Nanobody designs against a bacterial carboxymuconolactone decarboxylase-like protein

An arginine on a helix of the target, a bacterial carboxymuconolactone decarboxylase-like domain-containing protein, lay in the middle of the binding site, with a tyrosine and a phenylalanine nearby. Every structure and every effect on binding described here came from computation rather than experiment.

Target sequence: MATQTPSAAQQLIGDVAPKLVQLTDDVLFGDVWERPGLSPRDRSLITVAALTALYRTSQLPYHLRLALANGVTADELVETITHLAFYAGWPNAMSAATALKEVLAEEQPAEEPTTAHAG

Starting nanobody, numbered sequentially along the chain: DVQLVESGGGLVQAGGSLRLSCAASGFTYKRAVDYWGRQAPGKGREWVSGIAGKDNRSAYAKSVKGRFTISRDNAKNTLYLQMNNLKPEDTALYYCARQEPFSTTGSYWGQGTQVTVSS

Predicted starting complex, target first:
């Protein structure tokens, strides 16, 4: 069973906020995201929109990739961000578009993961 | 720490098939968005297919939809890409990648496995 491998939330903050980890894993992802009242696609669009409007750029790459896996197309994400420029703010939309470009191109992370040139 | 190692690449004639594997060490795939990308010679990287959720919801780039199938085996911590009806334009370095929730860095990805489709 995979219970021996801690979740990303456990590894990130489990030493300081174990209850938040439990709620994240069991309630947010294990319950709310699984509820049938909205499709995973719709939940992803809402989440991307909220993160864009709140300027949460650190959380955007995960949720942009999740949206793709949940059936939101790249063209639809571009349309979503373009739409949000008029309701959430131009800088917010530009930052979200930049994150999307990096997700689609997979070329422009802040750092190279394994082959950064030495020193 | 997450390590991803791709295998299964090679030379194949147009119309042929290959199955790529990506062995992962580290976190469970249930909460991560796992995906395949590729980089053709002289071109930028492109997202190919992603998979997420405990029901393994998956999506594909338009150029590969209907020909490629992403899957994963959470017990083996392994991601797969079945590639059918390969075309010369599918020639690329294929890499698997994993985006964890709450990560403030980019995705983890491996060194890649070369797929060459001869006409």
């Amino acid at each position: 069973m995979a219970t021996q491998t801690p979740s990303a939330a456990q590894q990130l903050i489990g030493d300081v906020a174990p209850k938040l980890v439990q709620l994240t894993d069991d309630v947010l992802f294990g319950d709310v995201w699984e509820r049938p009242g909205l499709s995973p696609r719709d939940r992803s669009l809402i989440t991307v929109a909220a993160l864009t409007a709140l300027y949460r750029t650190s959380q955007l790459p995960y949720h942009l990739r999740l949206a793709l896996a949940n059936g939101v197309t790249a063209d639809e994400l571009v349309e979503t961000i373009t739409h949000l420029a008029f309701y959430a703010g131009w800088p917010n939309a530009m930052s979200a578009a930049t994150a999307l470009k990096e997700v689609l191109a997979e070329e422009q992370p802040a750092e190279e993961p394994t082959t950064a040139h030495a020193g | 720490d997450v390590q991803l190692v791709e295998s299964g690449g090679g030379l194949v004639q147009a119309g042929g098939s290959l199955r790529l594997s990506c062995a992962a060490s580290g976190f469970t795939y249930k909460r991560a968005v796992d995906y395949w990308g590729r980089q053709a010679p002289g071109k930028g990287r492109e997202w190919v297919s992603g998979i997420a959720g405990k029901d393994n919801r998956s999506a594909y780039a338009k150029s590969v939809k209907g020909r490629f199938t992403i899957s994963r085996d959470n017990a083996k911590n392994t991601l797969y890409l079945q590639m059918n009806n390969l075309k010369p334009e599918d020639t690329a370095l294929y890499y698997c990648a994993r985006q964890e929730p709450f990560s403030t860095t980019g995705s983890y990805w491996g060194q890649g496995t070369q797929v060459t489709v001869s006409s």

That arginine, target Arg65, initially formed hydrogen bonds with binder Tyr35, Gln99 and Ser107. Binder Arg31, Pro101 and Phe102 gathered around target Phe29, while the backbone of the binder's framework Trp47 paired with that of target Leu104. Each design added mutations to the best binder at the time, called the parent.

Ser58Thr with Phe102Ser: predicted binding deteriorated sharply against the parent, which was kept. In CDR3, Phe102 had rested against target Ala9, Thr24 and Phe29, whereas Ser58 in CDR2 only grazed target Ala69. The design could not be placed reliably on the target. Losing a large hydrophobic ring was a plausible cause, though the two mutations were not separated.

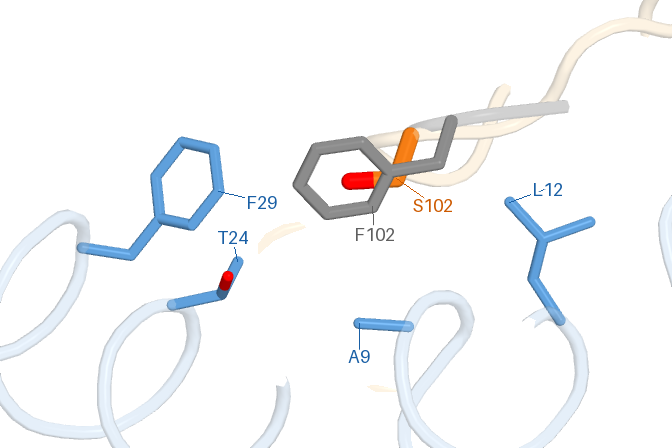
Phe102Ser, with the old side chain in gray, the new one in orange, and target Ala9, Leu12, Thr24 and Phe29 in blue. Dashes in these pictures mark polar contacts in a single prediction; the text goes by what most predictions agree on, which may be fewer bonds.

Ala59Leu with Glu100Tyr amounted to a large predicted setback and was dropped. Ala59 in CDR2 had brushed target Leu68 and Ala69, and Glu100 in CDR3 had lain against target Ala8. Both replacements added bulk and one removed a charge, but no dependable pose emerged to show which change mattered.

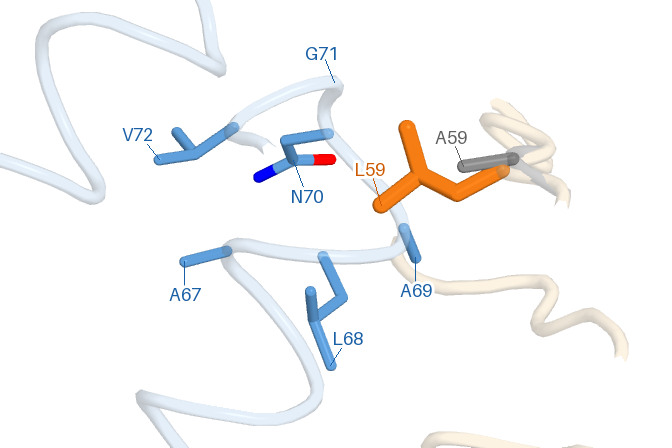
Ala59Leu, laid onto the parent's pose, near target Leu68, Ala69 and Asn70.

After Phe27His and Ser107Glu, predicted affinity was about level with the parent's, and neither was adopted. In CDR1, position 27 exchanged contact with target Gln11 for Pro6. In CDR3, glutamate turned the hydrogen bond to target Arg65 into a salt bridge. Other changes may have offset one another: binder Tyr29 reached target Gln11, for example, while binder Pro101 left target Phe29.

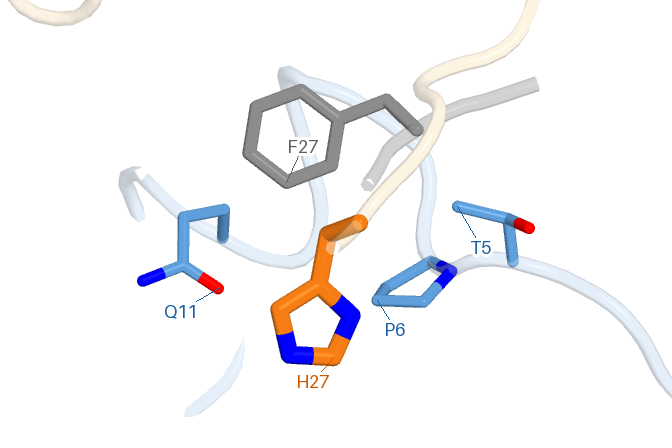
Phe27His beside target Thr5, Pro6 and Gln11.

For the Tyr35Glu and Ser58Phe design, the modelled interface bound worse, so the parent stood. Tyr35 in CDR1 had both packed against and hydrogen-bonded to target Arg65 and Glu106. Glutamate might have suited the arginine, but it lacked the ring and could have repelled Glu106. With the pose uncertain, the added bulk at binder position 58 could also have been responsible.

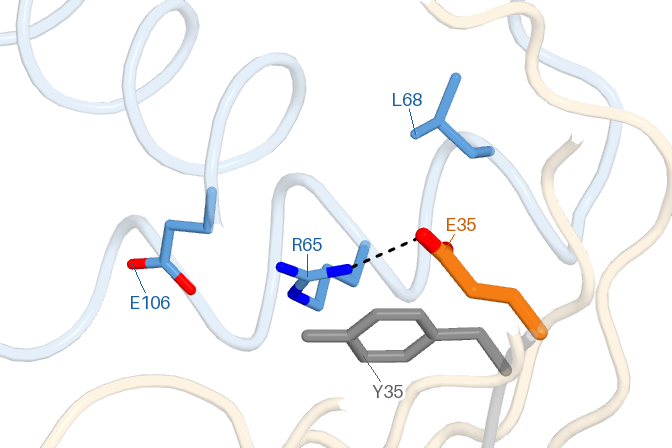
Tyr35Glu with target Arg65, Leu68 and Glu106.

Adding Arg31Asn and Gln99His was predicted to tighten binding, and this design became the parent. In CDR3, His99 preserved glutamine's contacts with target Tyr62 and Arg65, including the hydrogen bond to the latter, and also reached Pro61. In CDR1, Asn31 gave up a hydrogen bond to the target's Asp25 backbone but stayed against Phe29. Binder Lys62 gained a salt bridge to target Asp75, while binder Ser107 lost its bond to target Arg65. Histidine's flat, polar ring may have filled the space better, but the gain belonged to the pair.

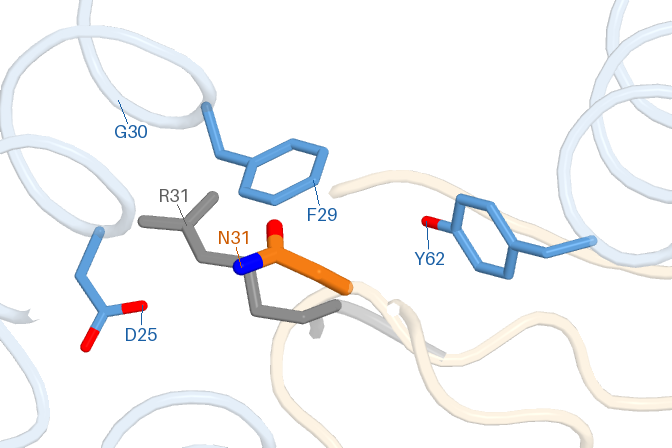
Arg31Asn among target Asp25, Phe29, Gly30 and Tyr62.

His99Glu with Ser107Trp: computed binding fell far below the parent's, and both were discarded. Glu99 formed a salt bridge with target Arg65 but lost Pro61, and Trp107 leaned on the same arginine. The binder shifted, breaking its Trp47 backbone bond to target Leu104 and its Lys62 bridge to target Asp75. The new charge pair apparently could not repay those losses.

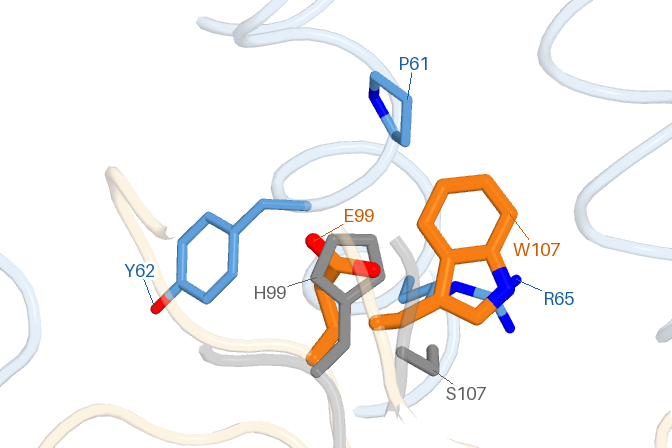
His99Glu and Ser107Trp against target Pro61, Tyr62 and Arg65.

Gly50Met with Pro101Tyr came out as a neutral change in the predictions, leaving the parent in place. In CDR2, Met50 reached target Arg65 and Leu68, where glycine had only skimmed Ala69. In CDR3, Tyr101 kept target Phe29 and Tyr62 and traded Ala8 for Thr24 and His63. However, binder Trp47 lost target Leu68 and binder Phe102 lost target Phe29, suggesting that the larger side chains partly displaced their neighbours.

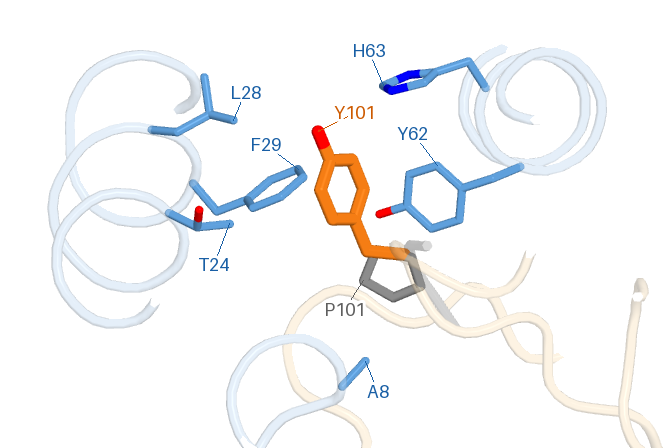
Pro101Tyr with target Ala8, Thr24, Phe29, Tyr62 and His63.

After Thr28Asn and Lys30Ser, the binder showed roughly the same computed affinity as the parent, which was retained. These CDR1 residues had been marginal, Thr28 near target Thr5 and Lys30 near target Met1, Asp25 and Asp26. Neither replacement made a lasting contact. Although the pose moved, the original side chains seemed to have contributed little.

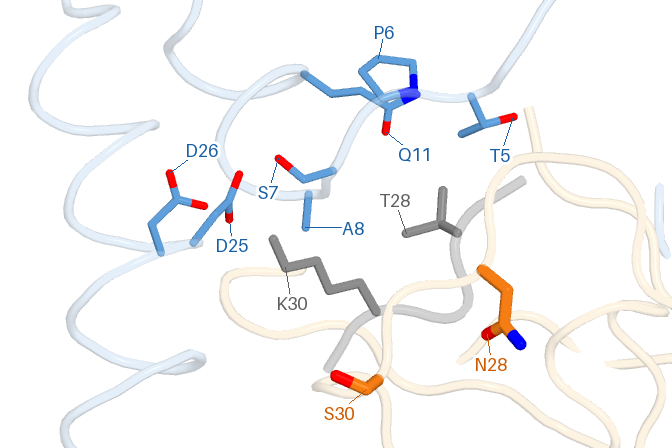
Thr28Asn and Lys30Ser near target Thr5, Ser7, Asp25 and Asp26.

For the Ala59Arg and Ser107Ala design, the interface was predicted to bind far worse, and it was set aside. In the parent, Ala59 sat against target Ala69, and Ser107 scarcely reached target Arg65. No trustworthy pose was found. As with leucine earlier, position 59 may have lacked room for a large side chain, though neither replacement was tested alone.

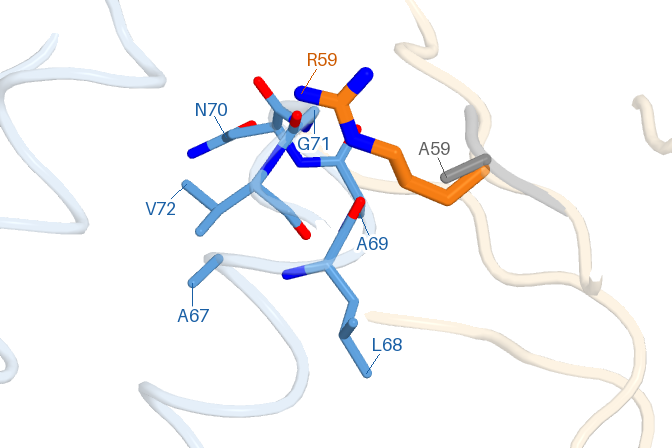
Ala59Arg, superimposed on the parent's pose, near target Leu68, Ala69 and Asn70.

Adding Pro101Met and Ser103Leu was expected to make binding weaker, so neither CDR3 mutation was carried forward. Met101 held on to target Phe29 and Tyr62 but lost Ala8, while Leu103 met target Leu12, where serine had only brushed target Ser58. The pose shifted, and binder Asn31 gained a hydrogen bond to target Asp25. The contacts gave no clear reason for the loss, since the earlier Tyr101 design had also given up the proline and its Ala8 contact at no net predicted cost.

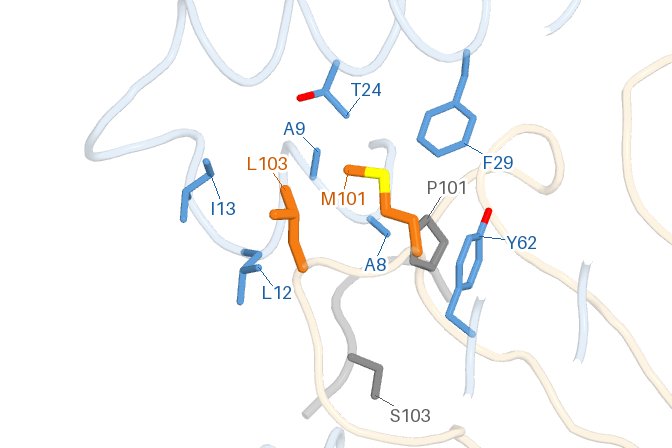
Pro101Met and Ser103Leu with target Ala8, Leu12, Phe29 and Tyr62.

Tyr35Lys with Ser107Trp: predicted binding deteriorated badly, and neither was kept. Lysine removed the ring that had spanned target Arg65 and Glu106, and could have put a positive charge beside the arginine. Both charges had now fared poorly at position 35, consistent with a need for tyrosine. Still, the pose was unresolved, and Trp107 had already appeared in another large loss.

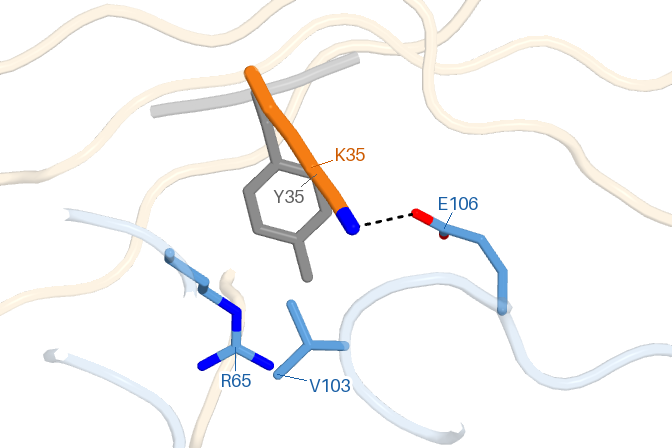
Tyr35Lys with target Arg65, Val103 and Glu106.

Ala52Val with Ser107Phe was a setback for modelled binding, so the parent remained. Val52 in CDR2 made fuller contact with target Leu66 and Ala69 than alanine had, and Phe107 settled on target Arg65. Meanwhile binder Arg57 stopped packing against target Asn70, and binder Lys62 lost its bridge to target Asp75. Extra local bulk may have cost fit elsewhere.

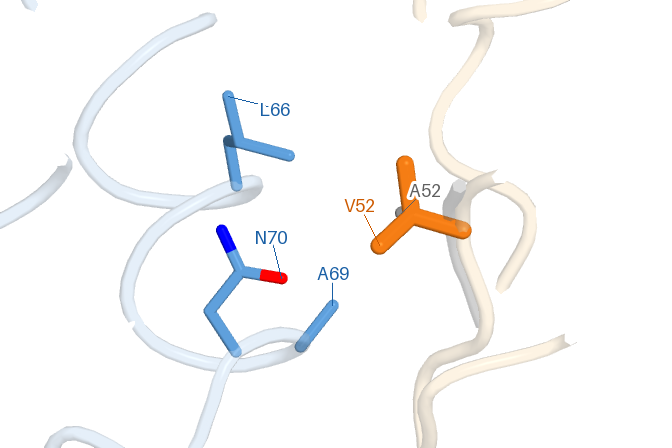
Ala52Val beside target Leu66, Ala69 and Asn70.

After Tyr29Ser and Glu100Gly, the binder showed a severe loss of predicted affinity, and the pair was rejected. The binder adopted a different pose. Ser29 in CDR1 hydrogen-bonded to the target's Glu106 backbone, where tyrosine had had no consistent partner, and position 100 left target Ala8 for the fringes of Leu104 and Glu107. Losing an aromatic ring and adding a flexible glycine may have unsettled the loops.

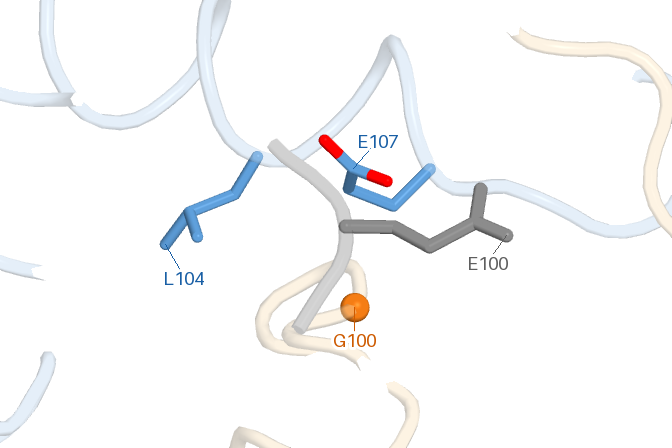
Glu100Gly near target Leu104 and Glu107, with the parent laid onto the new pose.

For the Glu100Asp and Ser107Asp design, the computed interface bound worse than that of the parent, which again stayed. Asp100 maintained the contact with target Ala8, and Asp107 gained a salt bridge to target Arg65. These contacts did not explain the decline.

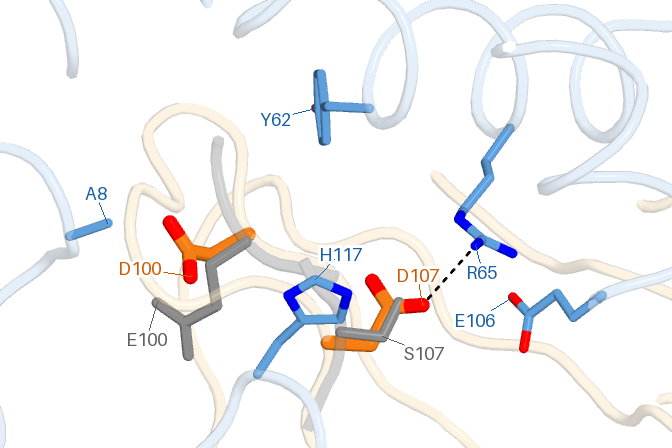
Glu100Asp and Ser107Asp with target Ala8, Tyr62 and Arg65.

Adding Ser58Thr and His99Gln was predicted to weaken binding, and the parent was retained. Thr58, like serine, hardly met target Ala69, while the return to glutamine gave up target Pro61. Binder Trp47 also lost its backbone bond to target Leu104, and binder Asp55 came close to the like-charged target Glu34. This supported a role for histidine, although Ser58Thr could have contributed.

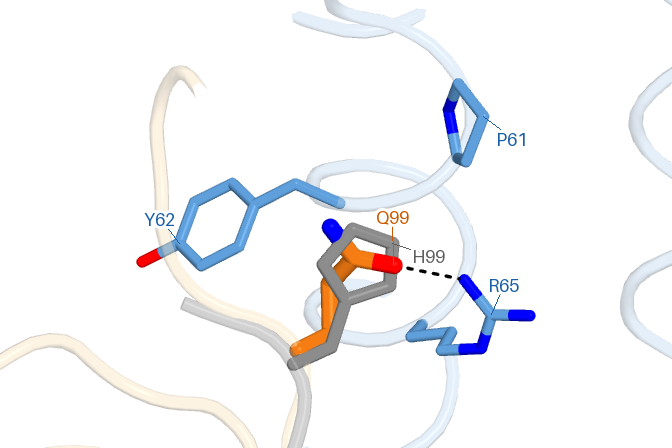
His99Gln against target Pro61, Tyr62 and Arg65.

Val33Met with Thr104His: modelled binding dropped steeply, and the design went no further. Val33 in CDR1 had nestled among target Tyr62, Arg65 and Leu66, whereas Thr104 in CDR3 had no regular contact. Methionine may have been too long for valine's niche, but there was no reliable pose to confirm it.

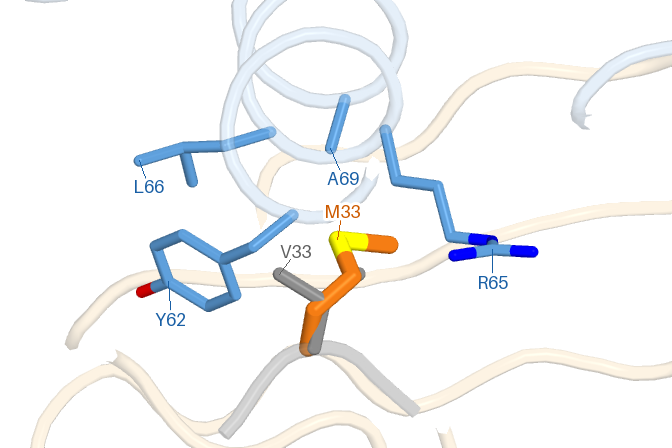
Val33Met among target Tyr62, Arg65, Leu66 and Ala69.

The prediction for Val33Pro with Phe102Ser was a major setback, and the parent was unchanged. The pair altered two hydrophobic contacts at once, Val33 on the target's Arg65 helix and Phe102 beside target Phe29. Proline could have distorted the backbone, and serine offered little to replace a phenyl ring. The model gave no settled placement, and the blame could not be divided.

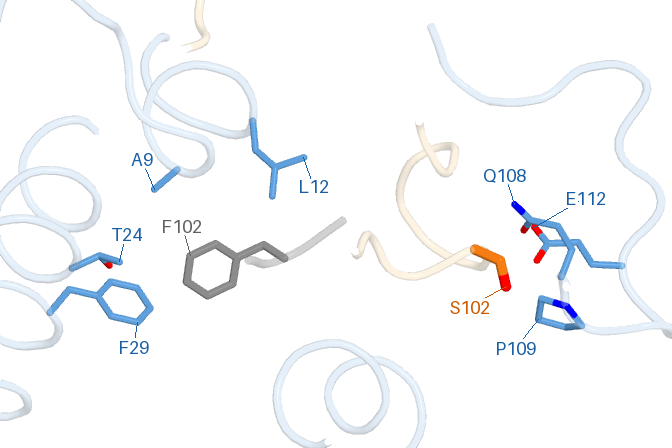
Phe102Ser, overlaid on the parent's pose, near target Ala9, Leu12, Thr24 and Phe29.

After Asn31Tyr and Gly50Val, the binder showed a large gain in predicted affinity, and both were carried forward. Tyr31 kept the contact with target Phe29 and the backbone hydrogen bond to target Tyr62. It also lay against target Asp25 and restored the bond to that residue's backbone once made by arginine. Val50 covered target Leu68 and Ala69, and binder Trp47 gained packing against target Leu104 without surrendering Leu68 as it had beside Met50. Both side chains plausibly filled unused space, though their shares were not isolated.

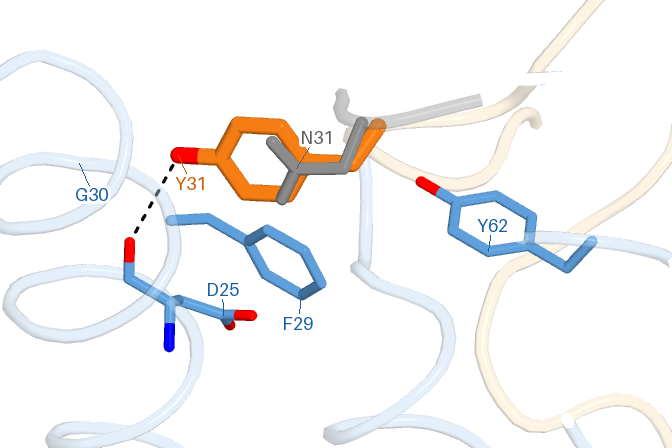
Asn31Tyr with target Asp25, Phe29, Gly30 and Tyr62.

This was the best design overall. It differed from the start by Arg31Tyr, Gly50Val and Gln99His and was predicted to bind far better, with a confidently modelled interface.

Final sequence: DVQLVESGGGLVQAGGSLRLSCAASGFTYKYAVDYWGRQAPGKGREWVSVIAGKDNRSAYAKSVKGRFTISRDNAKNTLYLQMNNLKPEDTALYYCARHEPFSTTGSYWGQGTQVTVSS

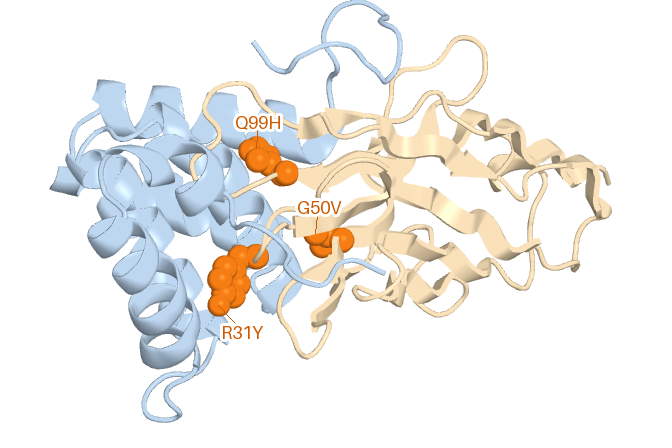
The whole final complex, with the target in pale blue, the binder in pale orange and the side chains changed from the start as orange spheres.

For this target, the predictions favored close-fitting, largely uncharged side chains around its Phe29, Tyr62 and Arg65. On the binder, that meant rings able to pack and hydrogen-bond at Tyr31, Tyr35 and His99, compact hydrophobic residues at Val33 and Val50, and Pro101 and Phe102 against target Phe29. Framework contacts supported this core, notably binder Trp47 with target Leu104 and binder Lys62 with target Asp75. Because mutations came in pairs, each preference remained an inference.

The predictions disfavored designs with a charge at binder position 35, a large residue at 59, or a replacement for Val33, Glu100 or Phe102. No design with a salt bridge to target Arg65 beat its parent, and every design with an aromatic residue at binder position 107 lost ground. The modelled gains came where new packing was added and the central contacts survived.